The surface this nanobody covers on glycosyl-4,4'-diaponeurosporenoate acyltransferase from Flavobacteriales has three parts: a helix bearing leucines and charged side chains, an N-terminal loop with a tyrosine among basic residues, and the C-terminal tail. Every structure and outcome here comes from computation, and nothing has been measured.

Target: MLVGFLFFQAFKYVRMPSKFYEKKKYETEKYFKFLGVHIFRLILINSFFRHLNSRVYLKGRPKEYLLTFIEETKQSETSHIISGIFPLLIQLLYLKYGLLEHFIWLTIFNTLLNLYPFLLQRMNRFNMIKKHPQILKKN

Starting nanobody: QVQLQESGGGLVQAGGSLRLSCAASGSPVGDYVNTWYRQAPGKQREWVATMSPQGLVLYASSVEGRFTLSRDNAKNTVYLQMNSLKPEDTAVYYCNLKRSGSSYWGQGTQVTVSS

Folding the sequences together gives this model.
Amino acid sequence: MLVGFLFFQAFKYVRMPSKFYEKKKYETEKYFKFLGVHIFRLILINSFFRHLNSRVYLKGRPKEYLLTFIEETKQSETSHIISGIFPLLIQLLYLKYGLLEHFIWLTIFNTLLNLYPFLLQRMNRFNMIKKHPQILKKN
Amino acid sequence: QVQLQESGGGLVQAGGSLRLSCAASGSPVGDYVNTWYRQAPGKQREWVATMSPQGLVLYASSVEGRFTLSRDNAKNTVYLQMNSLKPEDTAVYYCNLKRSGSSYWGQGTQVTVSS
Repeated sequence: MLVGFLFFQAFKYVRMPSKFYEKKKYETEKYFKFLGVHIFRLILINSFFRHLNSRVYLKGRPKEYLLTFIEETKQSETSHIISGIFPLLIQLLYLKYGLLEHFIWLTIFNTLLNLYPFLLQRMNRFNMIKKHPQILKKN
Repeated sequence: QVQLQESGGGLVQAGGSLRLSCAASGSPVGDYVNTWYRQAPGKQREWVATMSPQGLVLYASSVEGRFTLSRDNAKNTVYLQMNSLKPEDTAVYYCNLKRSGSSYWGQGTQVTVSS
């Protein structure tokens, strides 16, 4: 428990190189739609978990919060990458040792809890930059 | 734990200039979103300017063209250069650093612009 708390605090401030957060050529609106990211976003907005992602709200002050929003999407994206690593290693072990039921369920949970939130933060960031190109294009 | 110390406020005549400093200890300022707010007596706190870790700056319309937000990473300090000051700029100015849900504030510095 103490080790888990210290581990979380140590990774809270991890930041990737700036090029990692940039939009890749393949990350089009069609790409996110094909993967179902828009459906995932709808589930979060209309479900019990809507309170877990306050970053989708710009409270009527978009210029004041634009840079904070962009940075928070990067931080959330990074957090989900880090949080997904350990379950991914366990997924690979389950697959190696033929524990297919455990592999399938952990894959579903890691996908819903880490992969899709990661994709959502990238989509949200790129949409915000697209909406404000003269202000945000360097991000 | 990050601690912030604002300085550079004071009394200045309209049309004058001041440079506010926000010195940080405990963490590099370049890792944070830096925001300046101001609050005049009896008024709500007003957003002034924000700088991203990459150095991109946005300003409130009321100060754009007159104020410049900058950073010196070697001194671990952010600066708000305020030019062409007006009496309506009179307020307590607050420096904020924000990262990963953690938010740190200075105690504020008074700026008074007389005519």

Numbering runs sequentially along each chain, without an antibody scheme. At the start, the binder's CDR2 loop lies across the target's Leu67 and reaches the tail, while CDR3 meets the target's Lys12 and Tyr13. Mutations are always in the binder, and each variant is built on the running best, initially the starting design.

Problem: Val33 rests on the target's Glu71, and Leu56 on its Leu67, Leu136 and Asn139. What happens with tyrosine in place of Val33 and methionine in place of Leu56?

Solution: The variant scores far below the running best. No reliable pose emerges, so crowding by the tyrosine is only a guess.

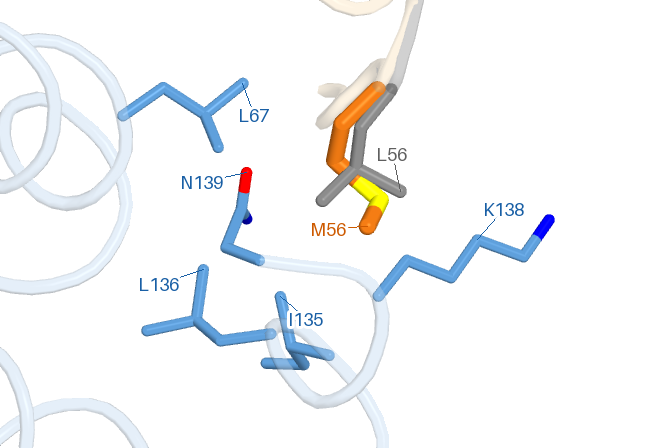
Methionine in place of Leu56, overlaid on the earlier pose near target Leu67 and Leu136, with the old side chain gray, the new orange and the target blue. These views use one predicted model apiece and draw its polar contacts as dashes; the text counts only contacts that most of the models share.

Problem: Thr50 touches the target's Leu67, and Leu58 its Leu66, Leu67 and Ile135. How about proline in place of Thr50 and lysine in place of Leu58?

Solution: This scores far below the running best, and the binder cannot be placed with confidence. Proline may distort the strand, and lysine probably suits the oily patch poorly.

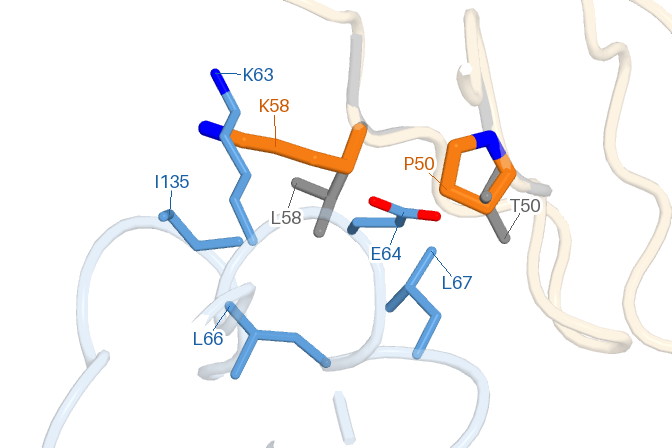
Proline in place of Thr50 and lysine in place of Leu58, overlaid on the earlier pose near target Leu66 and Leu67.

Problem: The binder's Leu56 and Leu58 both touch target Leu67. What follows from valine in place of Leu56 and proline in place of Leu58?

Solution: Again the variant scores far below, with no dependable pose. Shorter side chains may cover less, and proline removes a backbone hydrogen-bond donor.

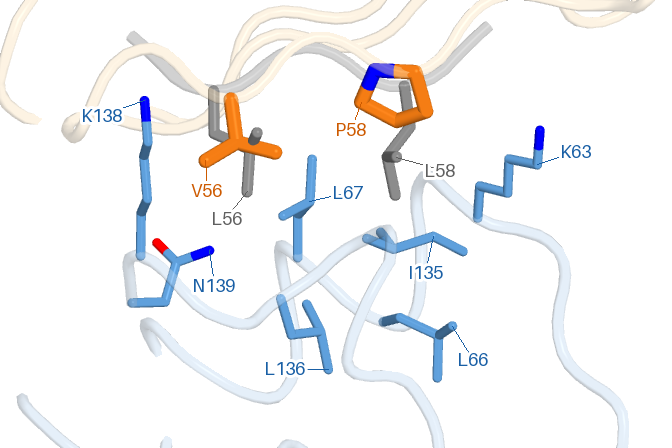
Valine in place of Leu56 and proline in place of Leu58, with target Leu67 and Ile135.

Problem: Gln54 grazes the target's Glu71, Lys74 and Asn139, while Ser102 hydrogen-bonds to its Tyr13. What about aspartate in place of both Gln54 and Ser102?

Solution: The pair scores above the running best and is carried forward. Asp54 forms salt bridges with target Arg15 and Lys74 and a hydrogen bond with Ser18, while Asp102 keeps target Tyr13 and pairs with Lys12. Matching these positive charges probably outweighs Asp54's closeness to target Glu71 and the loss of binder Asp31's bridge to Arg15.

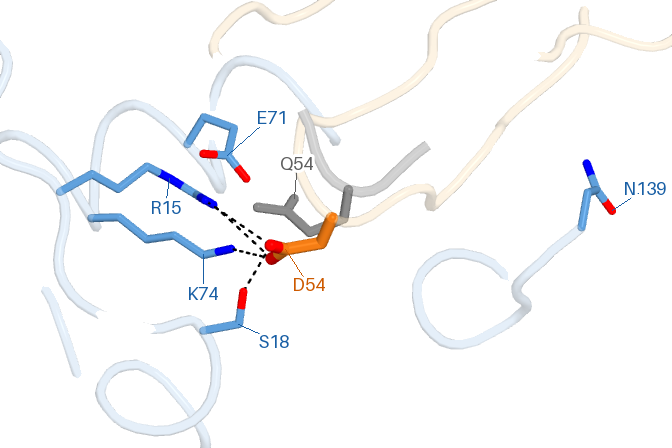
Aspartate in place of Gln54, with target Arg15, Ser18, Glu71 and Lys74.

Problem: Gly55 brushes the target's Lys138 and Asn139, and Asp102 holds its Lys12 and Tyr13. What does glutamate in place of both Gly55 and Asp102 do?

Solution: It scores about level, so the running best stands. Glu55 hardly reaches the target, and Glu102 keeps target Tyr13 but loses Lys12, suggesting that this salt bridge is dispensable.

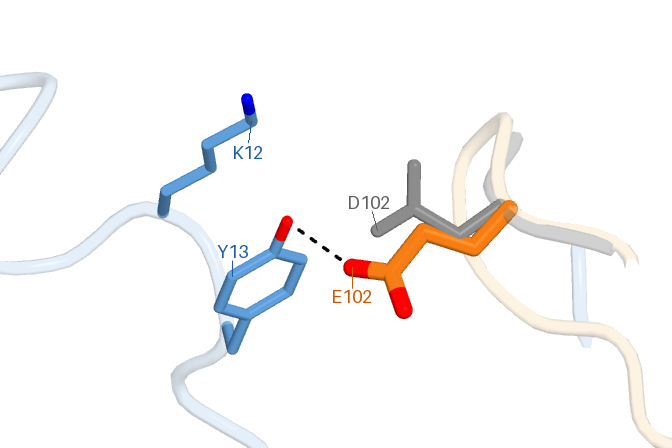
Glutamate in place of Asp102, with target Lys12 and Tyr13.

Problem: Pro53 lies against the target's Arg15 and Glu71, and Asp54 engages its Arg15, Ser18 and Lys74. How do leucine in place of Pro53 and glutamate in place of Asp54 fare?

Solution: The variant roughly ties and is set aside. Leu53 touches the same partners, and Glu54 keeps both salt bridges without the bond to target Ser18. Charge seems to matter more than length at position 54.

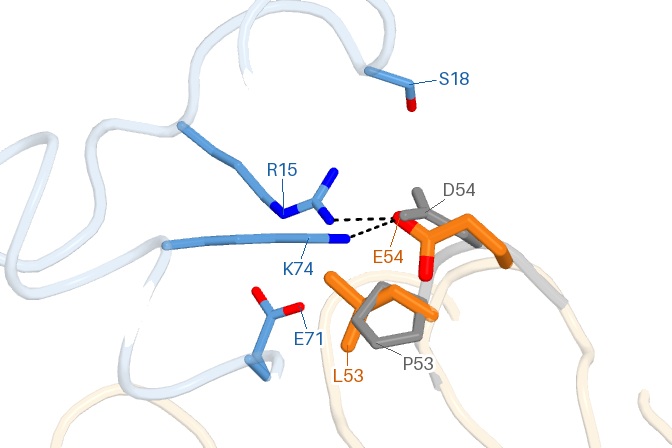
Leucine in place of Pro53 and glutamate in place of Asp54, with target Arg15 and Lys74.

Problem: Asp54 bridges the target's Arg15 and Lys74, and Arg99 leans on its Tyr13. What if we put tyrosine in place of Asp54 and lysine in place of Arg99?

Solution: The result scores far below the running best. Tyr54 lies against both basic residues and bonds to the backbone of target Met16, while Lys99 still touches Tyr13. Losing aspartate's salt bridges is the likely cost.

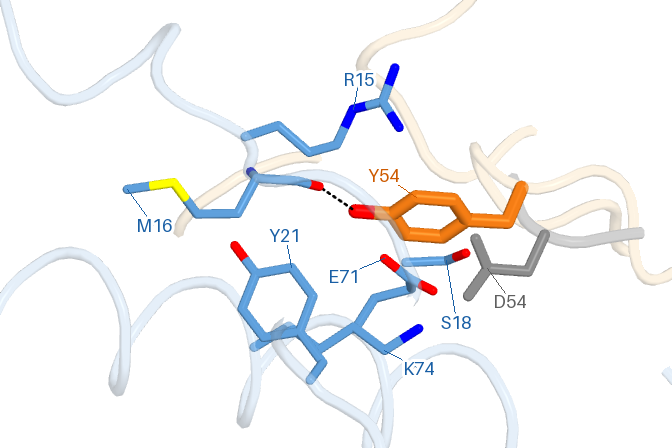
Tyrosine in place of Asp54, with target Arg15, Met16 and Lys74.

Problem: Thr50 contacts the target's Leu67, and Val57 its Asn139. What comes of leucine in place of Thr50 and glutamine in place of Val57?

Solution: Together they score far below the running best. Both contacts persist, and Gln57 adds a hydrogen bond to target Asn139, so the contacts leave the drop unexplained.

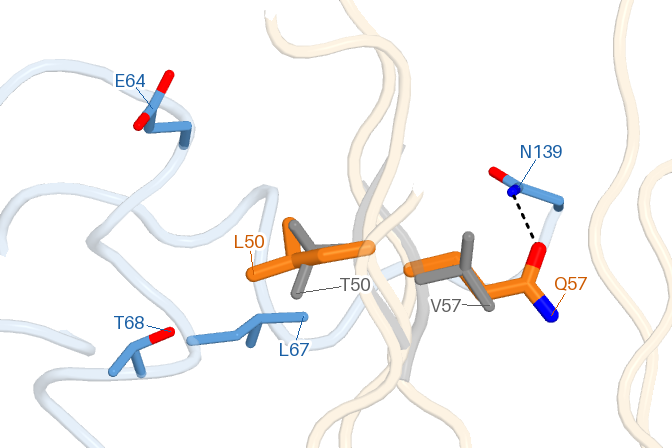
Leucine in place of Thr50 and glutamine in place of Val57, with target Leu67 and Asn139.

Problem: Leu58 now sits among the target's Lys63, Leu66, Leu67 and Gln134, and Arg99 against its Tyr13. What about tyrosine in place of Leu58 and tryptophan in place of Arg99?

Solution: This variant scores far below. Tyr58 adds a hydrogen bond to target Gln134 and Trp99 one to the backbone of Lys12, but binder Asp54 loses target Ser18. The larger rings may shift the fit.

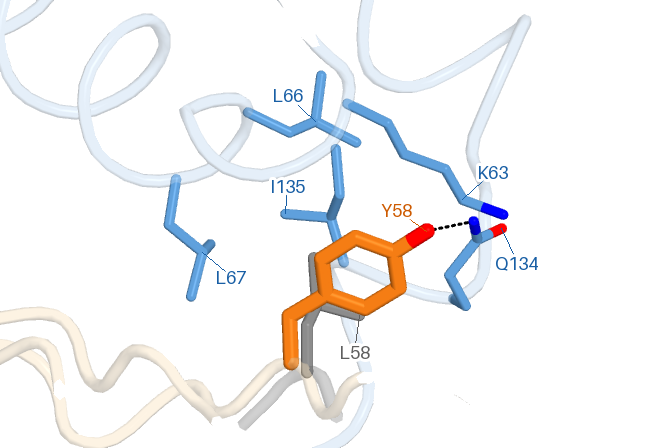
Tyrosine in place of Leu58, with target Leu66, Leu67 and Gln134.

Problem: Met51 scarcely meets the target's Leu67, and Leu56 now touches its Ile135 and Lys138. What happens with isoleucine in place of both Met51 and Leu56?

Solution: The score hardly moves, and neither is kept. Ile51 stays peripheral and Ile56 rests on target Leu67 and Ile135, apparently an even exchange of nonpolar contacts.

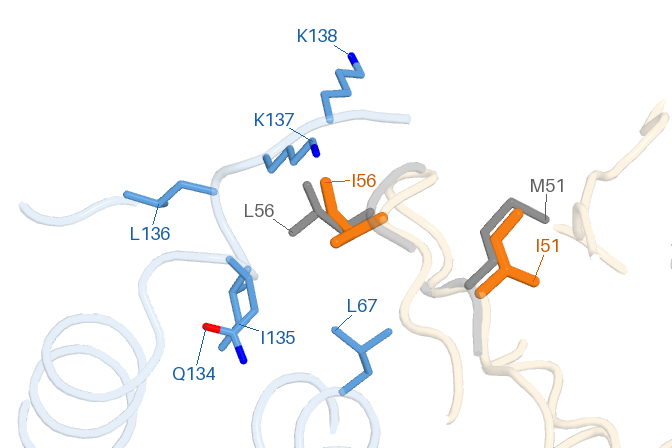
Isoleucine in place of Met51 and Leu56, with target Leu67 and Ile135.

Problem: Thr50 touches the target's Leu67, and Asp102 its Lys12 and Tyr13. Where do histidine in place of Thr50 and glutamine in place of Asp102 land?

Solution: They score below the running best. His50 bonds to the backbone of target Lys63 and Glu64, while Gln102 keeps only a hydrogen bond to Tyr13. Since losing the Lys12 bridge is tolerated earlier, bulk at position 50 is the likelier cause.

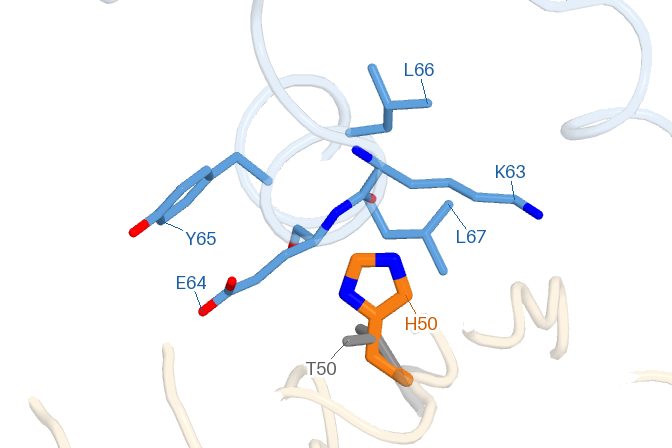
Histidine in place of Thr50, with target Lys63, Glu64 and Leu67.

Problem: Leu56 rests on the target's Ile135 and Lys138, while Ser100 bonds to its Lys12 backbone and touches Tyr13. What follows from asparagine in place of Leu56 and alanine in place of Ser100?

Solution: This variant scores above the running best and replaces it. Asn56 hydrogen-bonds to the backbone of target Leu136 and Lys137, and Ala100 nestles against target Lys12 and Tyr13. Lys137 also gains a backbone bond with binder Val57 and a salt bridge with binder Glu64. The amide probably helps hold the tail by satisfying backbone groups that leucine cannot.

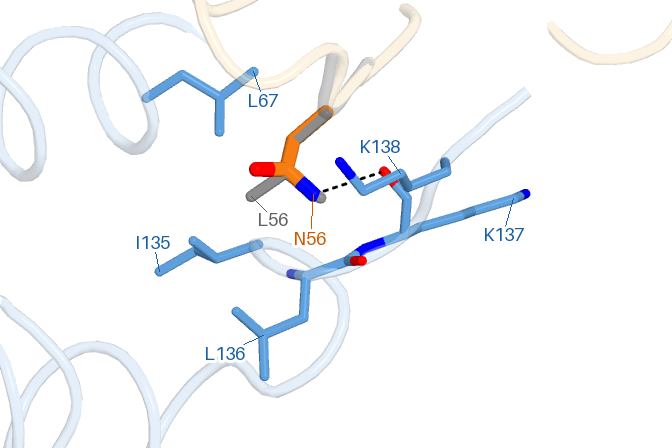
Asparagine in place of Leu56, with target Ile135, Leu136 and Lys137.

Problem: Val57 meets the target's Lys137 and Asn139, and Leu58 its Leu66, Leu67 and Gln134. How about asparagine in place of Val57 and tryptophan in place of Leu58?

Solution: The score falls far below the running best. Asn57 bonds to target Asn139 but loses the backbone pairing with Lys137, and Trp58 touches target Lys63, Leu67 and Ile135. The big ring may displace the tail.

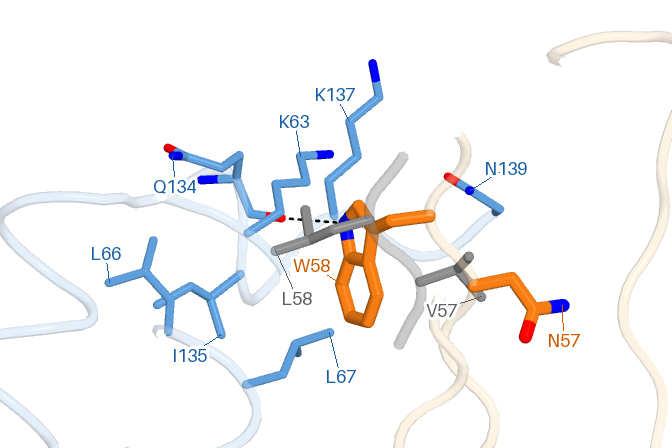
Asparagine in place of Val57 and tryptophan in place of Leu58, with target Leu67, Ile135 and Lys137.

Problem: Pro53 lies on the target's Glu71, and Arg99 touches its Tyr13 and bonds to that residue's backbone. What do tyrosine in place of Pro53 and isoleucine in place of Arg99 bring?

Solution: They score below the running best. Ile99 keeps the contact without the bond. Tyr53 leans on target Arg15, which pairs with binder Asp31 instead of Asp54, perhaps a poor trade.

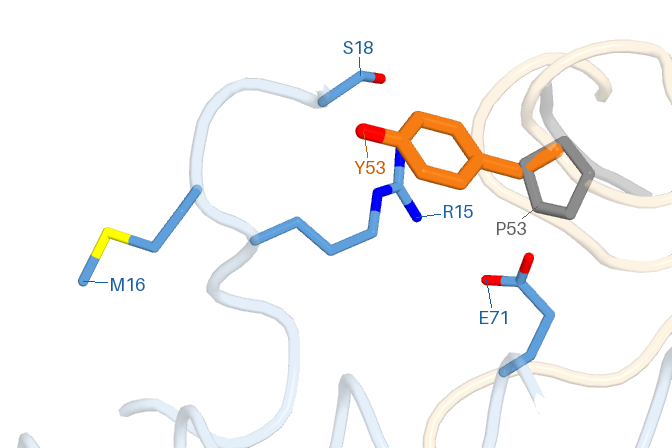
Tyrosine in place of Pro53, with target Arg15 and Glu71.

Problem: Asn56 bonds to the backbone of the target's tail, and Asp102 holds its Lys12 and Tyr13. What if we put leucine in place of Asn56 and glutamate in place of Asp102?

Solution: The variant scores below the running best. Leu56 touches target Ile135 and Lys138, but the bonds to Leu136 and Lys137 disappear, and Glu102 misses target Lys12. With Glu102 tolerated earlier, the tail is the likelier explanation.

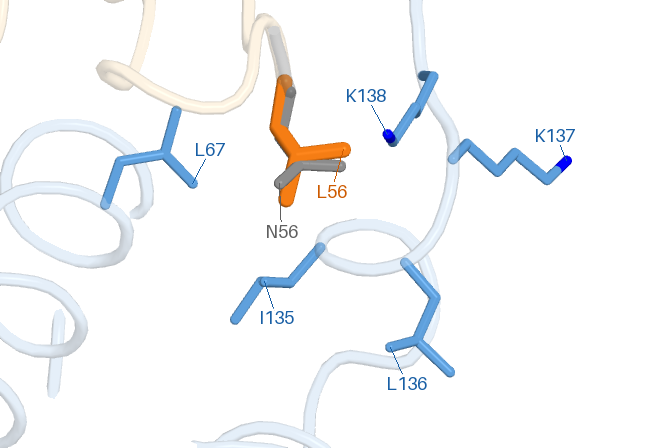
Leucine in place of Asn56, with target Ile135, Leu136, Lys137 and Lys138.

Problem: Pro53 touches the target's Glu71, and Val57 its Lys137 and Asn139. How do serine in place of Pro53 and glycine in place of Val57 fare?

Solution: This pair scores below the running best. Ser53 hydrogen-bonds to target Arg15 and Glu71, while Gly57 keeps the backbone bond to Lys137 but loses Asn139. Both mutations may leave CDR2 too flexible.

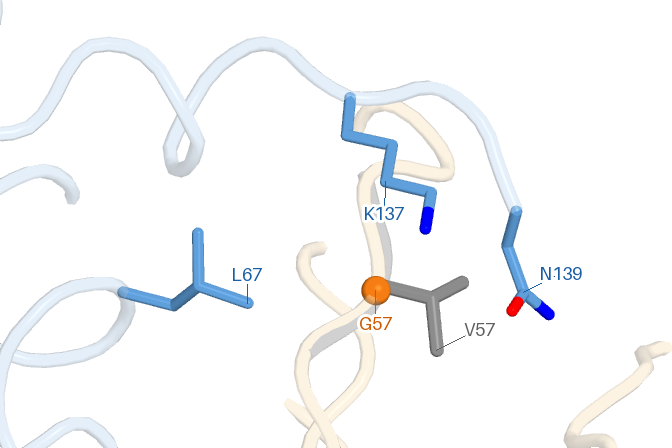
Glycine in place of Val57, with target Lys137 and Asn139.

Problem: Ala100 and Asp102 both contact the target's Lys12 and Tyr13. What happens with serine in place of each?

Solution: The variant scores about even with the running best, which stays. Ser100 touches target Tyr13 and bonds to Gln75, while Ser102 only skims Tyr13. With CDR3 back to its starting sequence, the earlier gains appear to come mainly from Asp54 and Asn56.

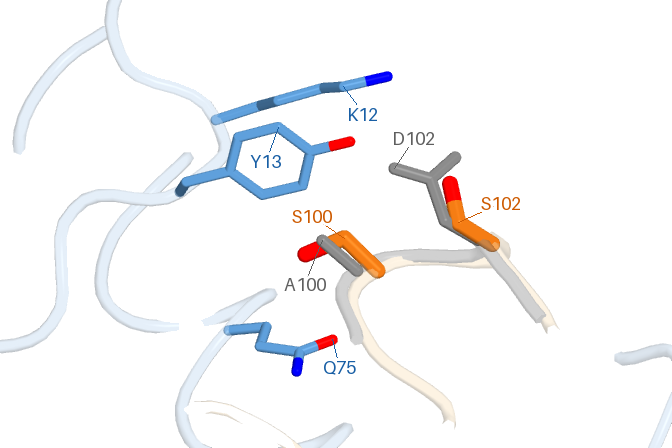
Serine in place of Ala100 and Asp102, with target Lys12, Tyr13 and Gln75.

Problem: Pro53 sits on the target's Glu71, and Arg99 on its Tyr13. What about arginine in place of Pro53 and isoleucine in place of Arg99?

Solution: It scores about level and is not kept. Ile99 touches target Lys12 and Tyr13. Arg53 forms a salt bridge with target Glu71, possibly offset by repulsion from Arg15. The Tyr53 variant also carries Ile99, so arginine appears to suit position 53 better than tyrosine.

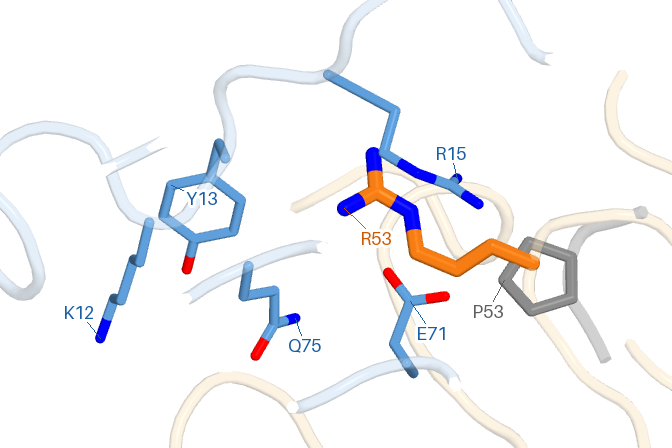
Arginine in place of Pro53, with target Arg15 and Glu71.

The overall best has aspartate in place of Gln54 and Ser102, asparagine in place of Leu56 and alanine in place of Ser100. It scores far above the start, with a confidently predicted interface.

Final nanobody: QVQLQESGGGLVQAGGSLRLSCAASGSPVGDYVNTWYRQAPGKQREWVATMSPDGNVLYASSVEGRFTLSRDNAKNTVYLQMNSLKPEDTAVYYCNLKRAGDSYWGQGTQVTVSS

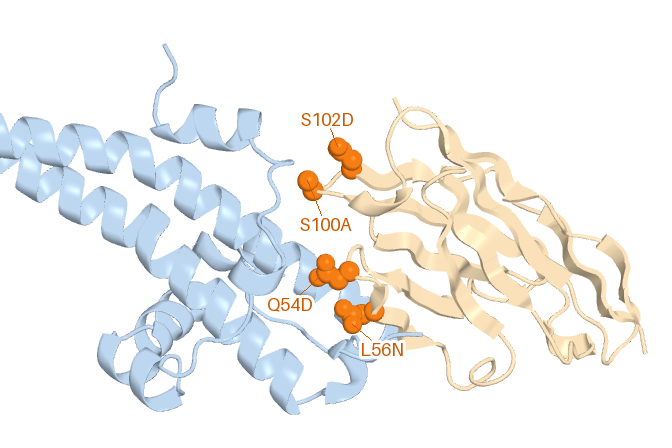
The final complex, with the target pale blue, the binder pale orange and the mutated side chains as orange spheres.

What does this target want from a binder? The predictions favor an interface carried by CDR2. They favor an acidic side chain at binder position 54, between the target's Arg15 and Lys74, and asparagine at 56 to bond with the backbone of the tail. They also favor keeping the binder's Thr50 and Leu58 against target Leu67, and its Val57 along the tail. CDR3 is more forgiving, with small residues at 100 and 102 serving beside the target's Lys12 and Tyr13.

Because the mutations come in pairs, the cautions are inferences: avoid proline or extra bulk at 50, proline, lysine or aromatic rings at 58, tyrosine at 53 or 54, and glycine or amides at 57. On this surface, an added hydrogen bond does not by itself mean stronger predicted binding.